# Reading a nanobody interface, round by round

The target is an acetyltransferase (GNAT) family protein from Rhodobacterales.

Target sequence: MAVLTSMTEAIIRHLTVNDGENALRLYTELTFGPPANDLSAFARVINHPGTSVLGAFAQDTLVAMVTLHLLPNVTMDARPYALIENVVTTASHRRQGIGRRLLDAAAERAWAANCYKIMLLTGAKRGVEDFYCAAGFSSEDKTAMVLRRP

Starting nanobody, numbered sequentially rather than by an antibody scheme: QVQLQESGGGLVQAGGSLRLSCAASGRTDSTFATGWYRQAPGKEREFVATIFLGGRPDYADSVKGRFTISRDNAKNTVYLQMNSLKPEDTAVYYCAASTYYVNLREARNPDAMNYWGQGTQVTVSS

Predicted complex (target, then binder):
């Protein structure tokens, strides 16, 4: 892919079950407890209707990914909506625009499915909110509510 | 993973019109761009038009204003409406798709496309 392998750009595509080992390695950088040590969990995500995982590859190495859930809906003229989860870029490839390009690809997928909105929850920690705001998200319209299992 | 089937080619007089169709099947939900490329005898395959997942089109300069690319999502089909045809439009027309997220510049290169149809002949007589 000579055109797609420019010196600074990663190739972005949907992951398949065959990407499971590489995906599990990258999930460890999310630090929310260990990911399942079992490829079948990744396969269940990939095979869930309406769910996809987009990955960014630098020279065939998976360096970033995002999960996109398209969810059916009855209101808003039955337009679906989307949820983004598990946004991660490996430390060595951060601040190269890869995460932003992944969000752009996910958003294009959601809008093509006629979603009326895309939602995510993110930590309030340093710089994270600014990253999503630069990608077009707003934190002003809703309050996030979380109930955790004890 | 993605299969592409072209139709609608044929023989037409200069100034005439044709509509090409590209029916997609398989994992079409993984596609980010679908386009048309053409190859005249003795020449390299060249970009004609692309439609991106969000619906934005792009055209080669030689066809702007004469050709229109469109998509029917319900039928998983991309169309190329070719008006004001010229003898220099004579070529085999190929439908192609990319499952990679690509920008406008990248999609103009045939190497950005990883799935191809079989081609349909368009012949424009003078």
């Amino acid at each position: 892919m000579a055109v797609l392998t420019s010196m600074t750009e990663a190739i972005i595509r949907h992951l398949t079950v065959n990407d499971g080992e590489n995906a599990l390695r990258l999930y460890t950088e999310l630090t929310f407890g260990p990911p399942a040590n079992d490829l079948s969990a990744f396969a269940r995500v990939i095979n869930h209707p309406g769910t996809s995982v987009l990955g960014a590859f630098a020279q065939d190495t998976l360096v970033a990914m995002v999960t996109l859930h398209l969810l059916p809906n009855v209101t808003m003229d039955a337009r679906p909506y989307a949820l983004i989860e598990n946004v991660v870029t490996t430390a060595s490839h951060r601040r190269q625009g890869i995460g932003r390009r992944l969000l752009d690809a996910a958003a294009e997928r959601a809008w093509a499915a006629n979603c009326y909105k895309i939602m995510l929850l993110t930590g309030a920690k340093r710089g994270v909110e600014d990253f999503y705001c630069a990608a077009g998200f707003s934190s002003e319209d809703k309050t996030a509510m979380v109930l955790r299992r004890p | 993973q993605v299969q592409l089937q072209e139709s609608g080619g044929g023989l037409v007089q200069a100034g005439g019109s044709l509509r090409l169709s590209c029916a997609a099947s398989g994992r079409t939900d993984s596609t980010f761009a679908t386009g048309w490329y053409r190859q005249a005898p003795g020449k390299e395959r060249e970009f004609v038009a692309t439609i991106f997942l969000g619906g934005r089109p792009d055209y080669a300069d030689s066809v702007k204003g004469r050709f229109t690319i469109s998509r029917d999502n319900a039928k998983n089909t991309v169309y190329l409406q070719m008006n004001s045809l010229k003898p220099e439009d004579t070529a085999v027309y190929y439908c192609a798709a990319s499952t990679y997220y690509v920008n406008l510049r990248e999609a103009r290169n045939p190497d950005a496309m990883n799935y191809w149809g079989q081609g349909t002949q368009v012949t424009v007589s003078s």

Every structure and outcome here is a computer prediction, and none rests on a binding experiment.

## Round 1

What happens if the binder's CDR1 takes S to E at position 30? The variant ties with the starting nanobody in silico. Serine rests against H14 on a target strand, and glutamate does the same. The extra length and negative charge find no new partner, and the starting sequence remains the working design.

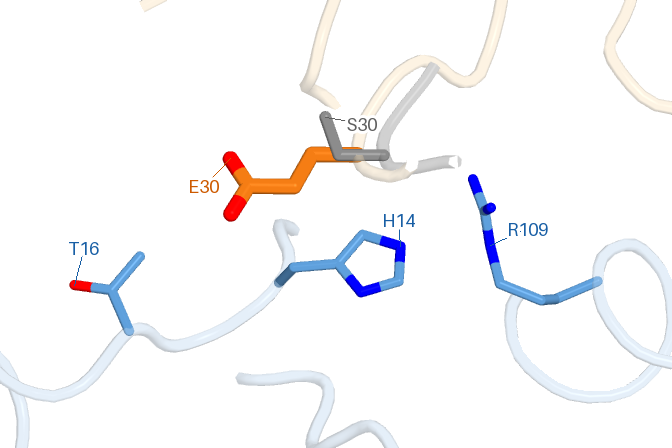
S to E at position 30, with the old side chain in gray, the new one in orange, and target H14, T16 and R109 in blue. The close-ups each come from a single predicted structure, whose polar contacts are dashed; only those that persist from model to model count as bonds in the text.

## Round 2

How about D to Y at position 29 in CDR1, together with V to D at position 102 in CDR3? The pair brings a large predicted loss and is dropped. In the working design, binder D29 has a backbone hydrogen bond with target R109, and binder V102 leans on target L4. The variant cannot be placed reliably, so its contacts are unknown. A charge beside leucine may be costly, but either mutation could be responsible.

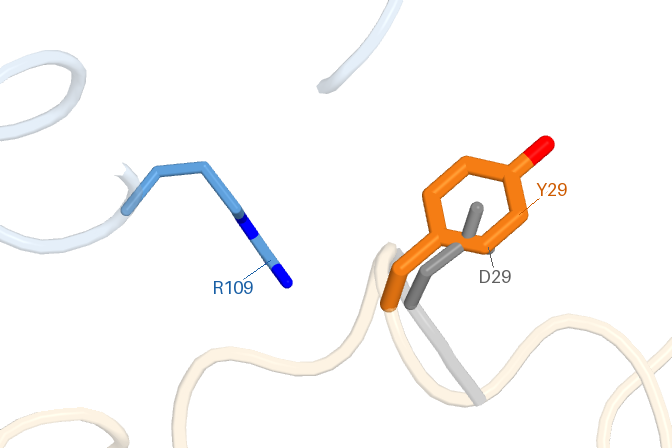
D to Y at position 29, overlaid on the earlier design's pose, with target R109.

## Round 3

What do you expect from T to E at position 99 and Y to M at position 101, both in CDR3? This variant underperforms in silico and is not kept. Position 99 only grazes the target with either residue. Binder Y101 pairs its backbone with that of target I12, lies against target I12, R101, D104 and A105, and has a backbone hydrogen bond with that arginine.

Methionine preserves the backbone pairing and the contacts with target I12 and A105, but gives up the rest. The salt bridge from binder E106 to target R101 also disappears. A flexible chain probably covers this helix less well than a broad ring, although the two mutations are not tested apart.

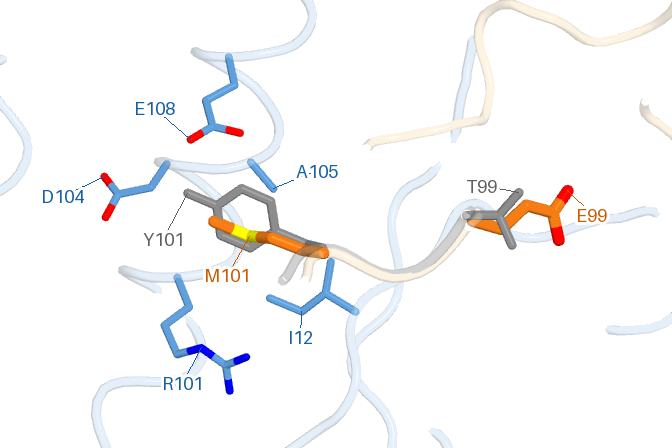
Y to M at position 101 and T to E at position 99, with target I12, R101, D104, A105 and E108.

## Round 4

Suppose we combine G to D at position 54 in CDR2 with D to Y at position 111 in CDR3: what follows? A large predicted loss follows, and the working design stands. Binder G54 sits at the fringe of target E108, while binder D111 has no lasting partner. Aspartate might repel that glutamate, but with two mutations and no dependable model of the complex, this is conjecture.

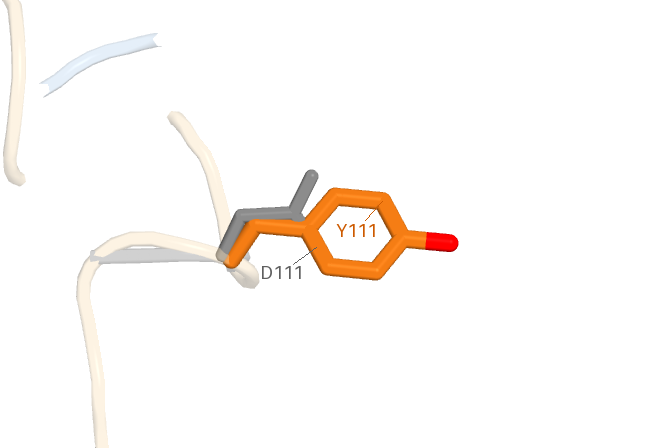
D to Y at position 111, overlaid on the earlier design's pose, with no target residue near enough to draw.

## Round 5

And what of G to A at position 54, alone? It outperforms the working design in silico and is carried forward. Where glycine only brushed target E108, alanine makes a backbone hydrogen bond with it and nestles against target W111 and A112. Binder T31 loses its backbone hydrogen bond with target R109, apparently an affordable price. The methyl group plausibly fills a small nonpolar space on the helix while making the loop less floppy.

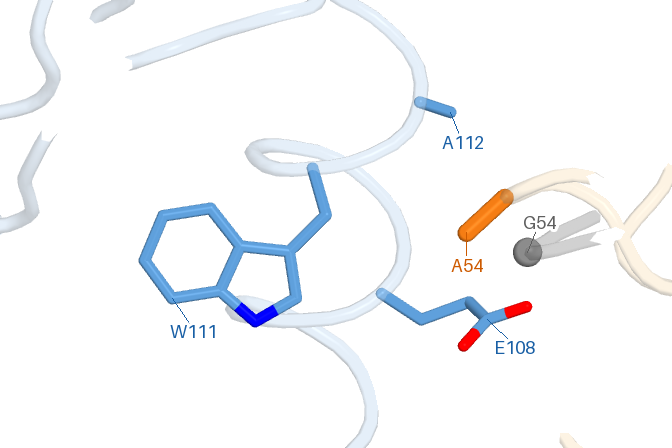
G to A at position 54, with target E108, W111 and A112.

## Round 6

How does CDR3 respond to Y to G at position 101 plus A to W at position 112? The variant underperforms badly in silico and is set aside. Glycine removes the ring that lay across target I12 and the neighboring helix, while tryptophan adds bulk where binder A112 just reached target M7. No trustworthy arrangement of the complex emerges. The missing ring is a natural suspect, though tryptophan may contribute.

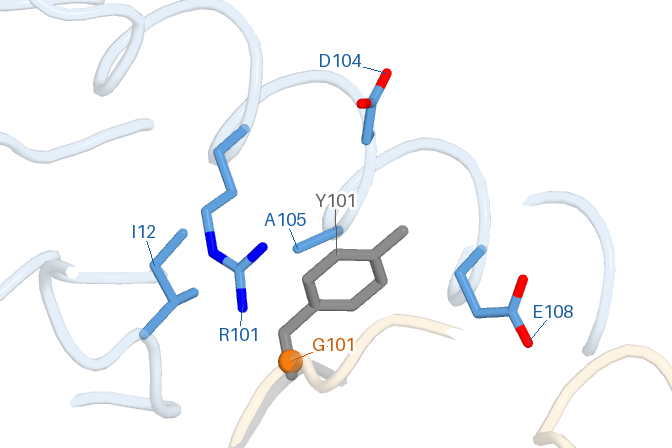
Y to G at position 101, overlaid on the earlier design's pose, with target I12, R101, D104, A105 and E108.

## Round 7

What comes of F to G at position 32, in CDR1? The predicted loss is large, so phenylalanine stays. Its ring spans target H14 and L54 on the strands and A105 on a helix, whereas glycine holds on to nothing. The binder shifts on the target, and its Y100 slips off target R13. This suggests that the ring both buries surface and helps set the nanobody's orientation.

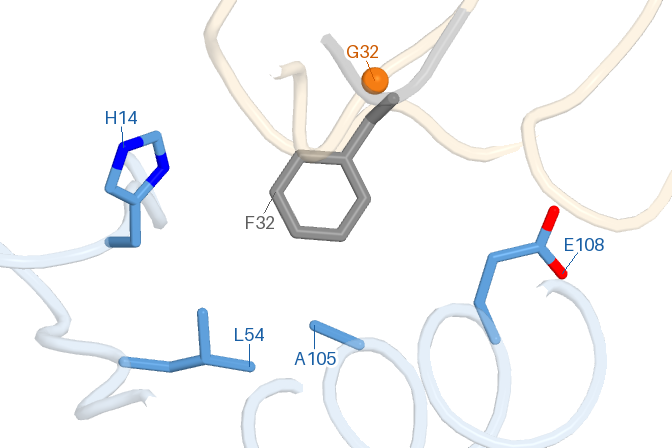
F to G at position 32, with target H14, L54, A105 and E108.

## Round 8

Where would you place F to I at position 32 combined with Y to N at position 100, in CDR3? It underperforms by a wide margin in silico, and neither mutation is kept. Binder F32 had bridged strands and helix, and binder Y100 had rested on target I11 and R13. The variant's placement is too uncertain to give new contacts. Branched isoleucine may be a poor substitute for a flat ring, but its effect cannot be separated from asparagine's.

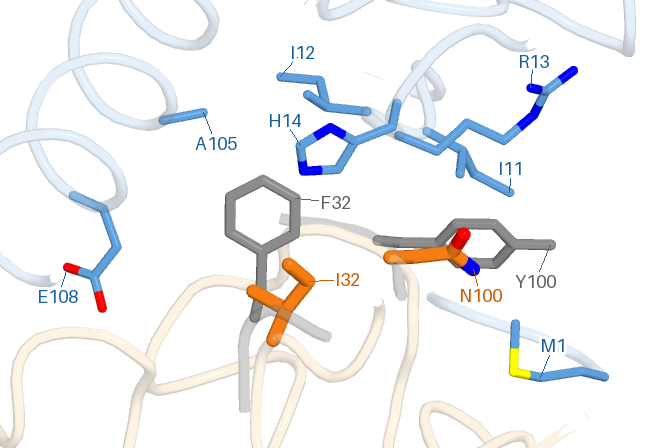
F to I at position 32 and Y to N at position 100, with target residues including I11, R13, H14 and A105.

## Round 9

What does Y to N at position 101 do by itself? It produces a large predicted loss, and tyrosine is retained. The tyrosine's contacts with target I12, R101, D104 and A105 give way to a complex that cannot be modelled with confidence. Asparagine still has the backbone atoms to pair with the target strand, so the likely problem is a side chain too short and polar to cover the adjoining surface.

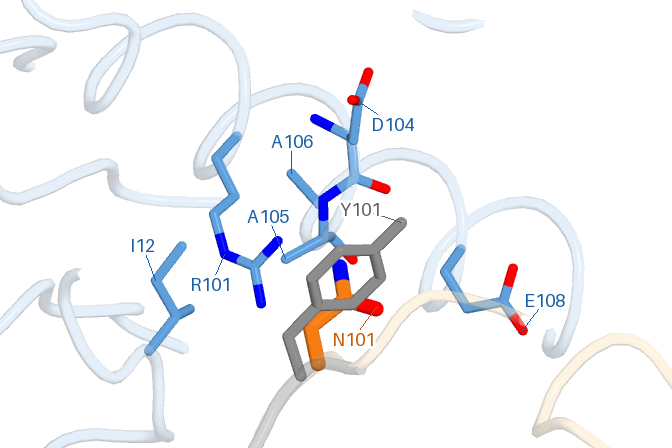
Y to N at position 101, overlaid on the earlier design's pose, with target residues including I12, R101, D104 and A105.

## Round 10

Now to CDR2: how does F to L at position 52 fare? It yields a predicted gain and joins the working design. Phenylalanine only skimmed target E108, whereas leucine settles against it, and binder Y101 now reaches that residue too. Glutamate has a nonpolar stem beneath its charged tip, and the smaller leucine may fit alongside it more comfortably than a rigid ring.

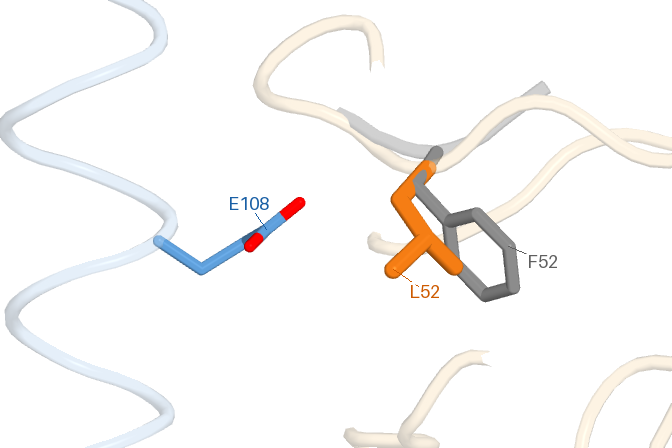
F to L at position 52, with target E108.

## Round 11

What would Y to P at position 100 change? The result is a large predicted loss, and the mutation is discarded. Proline keeps tyrosine's contact with target I11 but not with R13. Binder L53 and Y101 both leave target E108, although binder F32 picks up target L54 and E108. Proline restricts the backbone and lacks an amide hydrogen, so strain next to binder Y101 may matter more than the missing ring.

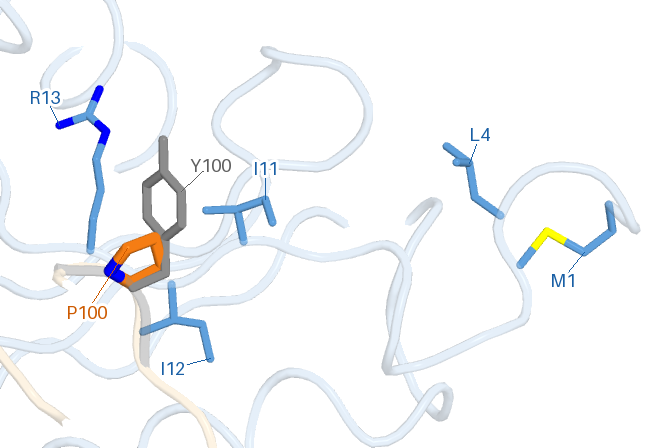
Y to P at position 100, with target M1, L4, I11, I12 and R13.

## Round 12

What is the effect of one added hydroxyl, F to Y at position 32? The variant underperforms in silico, leaving the working design as it was. Phenylalanine touches target H14 and A105 at this stage. Tyrosine keeps A105 but trades H14 for target E108 and R109, and binder Y101 loses its hold on target E108. The polar hydroxyl seems to steer the ring away from the strand and toward the helix.

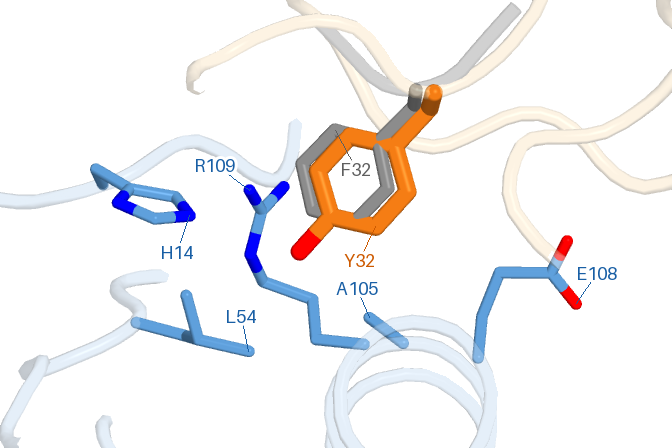
F to Y at position 32, with target H14, L54, A105, E108 and R109.

## Round 13

What if CDR3 takes Y to F at position 100 and D to I at position 111? The prediction is essentially unchanged, and neither is adopted. Phenylalanine meets target I11 and R13 just as tyrosine did, suggesting that the hydroxyl is dispensable. Binder position 111 exchanges glancing contact with target V3 and L4 for firmer contact with A2, and binder F32 regains target L54, all without net benefit.

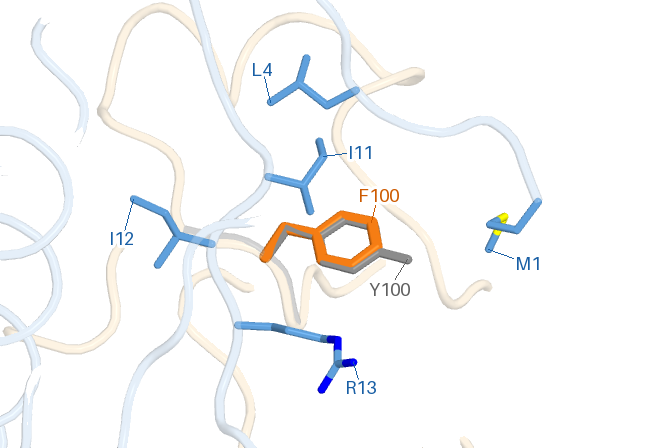
Y to F at position 100, with target M1, L4, I11, I12 and R13.

## Round 14

How does R to M at position 27, in CDR1, compare? It comes out level in silico and is not carried forward. Arginine only just reaches T16 in a target loop, and methionine has no persistent contact, though binder F32 again meets target L54. Position 27 appears too peripheral for its charge to matter much.

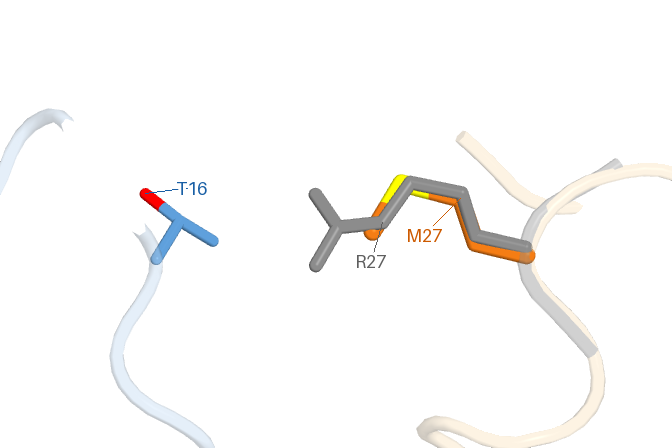
R to M at position 27, with target T16.

## Round 15

What is your guess for Y to Q at position 100? There is no appreciable predicted change, so the working design keeps tyrosine. Glutamine stays against target I11 and lets go of R13. Proline gave up the same contact and fared far worse, which supports the inference that its trouble lay in the backbone.

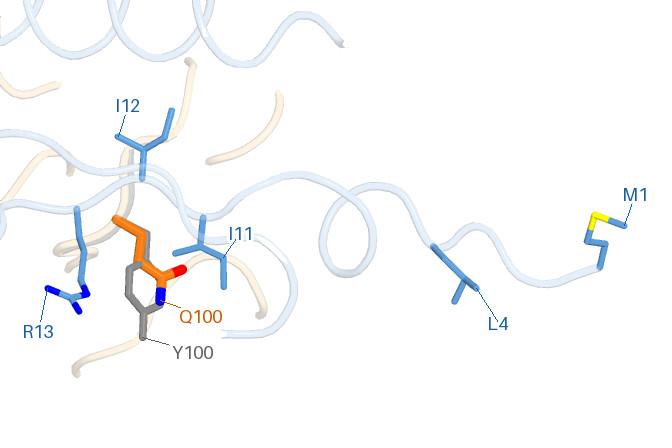
Y to Q at position 100, with target M1, L4, I11, I12 and R13.

## Round 16

What results from P to I at position 57 in CDR2, alongside N to T at position 103 in CDR3? The pair outperforms the working design in silico, and both mutations are kept. Their own contacts do not explain why: before and after, position 57 has no stable partner and position 103 merely grazes target R101. Elsewhere, binder F32 gains target L54 and binder N109 gains target L4, while binder L52 loses target E108. The loops may settle differently, but neither mutation can be credited alone.

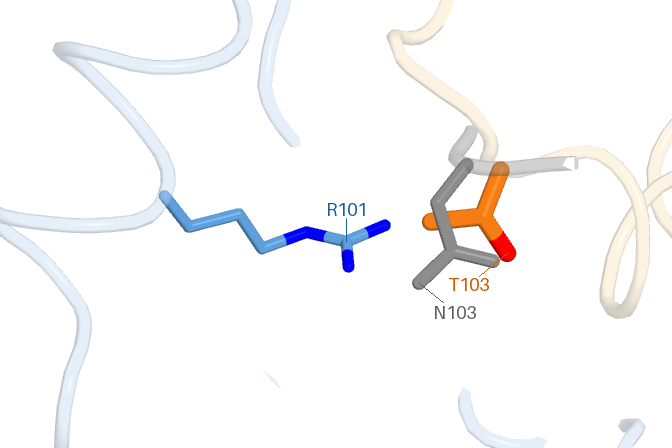
N to T at position 103, with target R101.

## Round 17

How do S to N at position 30 in CDR1 and V to F at position 102 in CDR3 work out together? They roughly match the working design in silico and are left out. Asparagine firms up serine's faint contact with target H14. Phenylalanine reaches target L4 and M7, where valine had only brushed target R101. Binder R56 forms a salt bridge with target E108, binder D111 meets target V3, and binder N109 moves from target L4 to M7. A busier interface, then, need not mean stronger predicted binding.

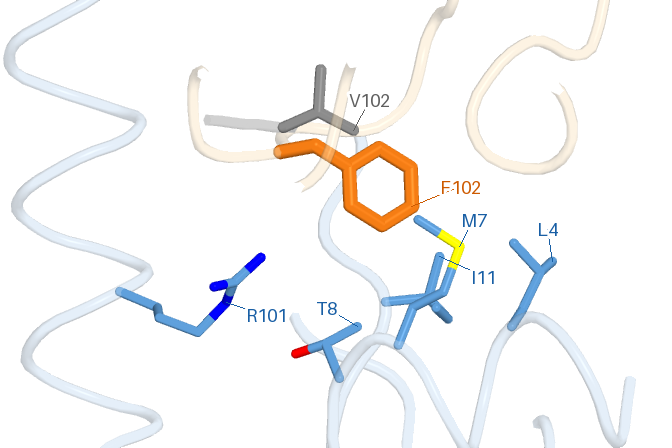
V to F at position 102, with target L4, M7, T8, I11 and R101.

## What does this target want?

The best design of the series comes from round 16 and shows a large predicted gain over the start. It carries F to L at position 52, G to A at position 54, P to I at position 57 and N to T at position 103.

Final sequence: QVQLQESGGGLVQAGGSLRLSCAASGRTDSTFATGWYRQAPGKEREFVATILLAGRIDYADSVKGRFTISRDNAKNTVYLQMNSLKPEDTAVYYCAASTYYVTLREARNPDAMNYWGQGTQVTVSS

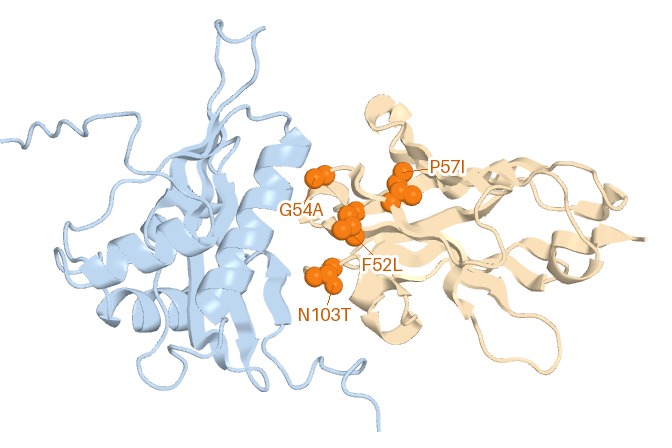
The whole final complex, with the target in pale blue, the binder in pale orange, and side chains that differ from the start as orange spheres.

Above all, the predictions favor aromatic rings that bridge the target's strands and helix. Binder position 32 does best with phenylalanine, lying against target H14, L54, A105 and R109. Position 101 does best with tyrosine, which pairs its backbone with target I12 and lies along the helix from R101 to E108.

In CDR2 they favor aliphatic side chains: leucine at 52, with binder L53 and A54 covering the helix around target E108 to A112. Isoleucine at 57 and CDR3's threonine at 103 are favored as a pair. In the final model, binder D29 and T31 make backbone hydrogen bonds with target R109, and binder E106 forms a salt bridge with target R101, though none of these is tested alone.

The predictions leave some freedom at binder positions 27, 30 and 100. They argue against shrinking either bridging ring, adding a hydroxyl at 32 or placing proline at 100. Aspartate at 54 or 102 also deserves caution, although that evidence comes only from paired mutations.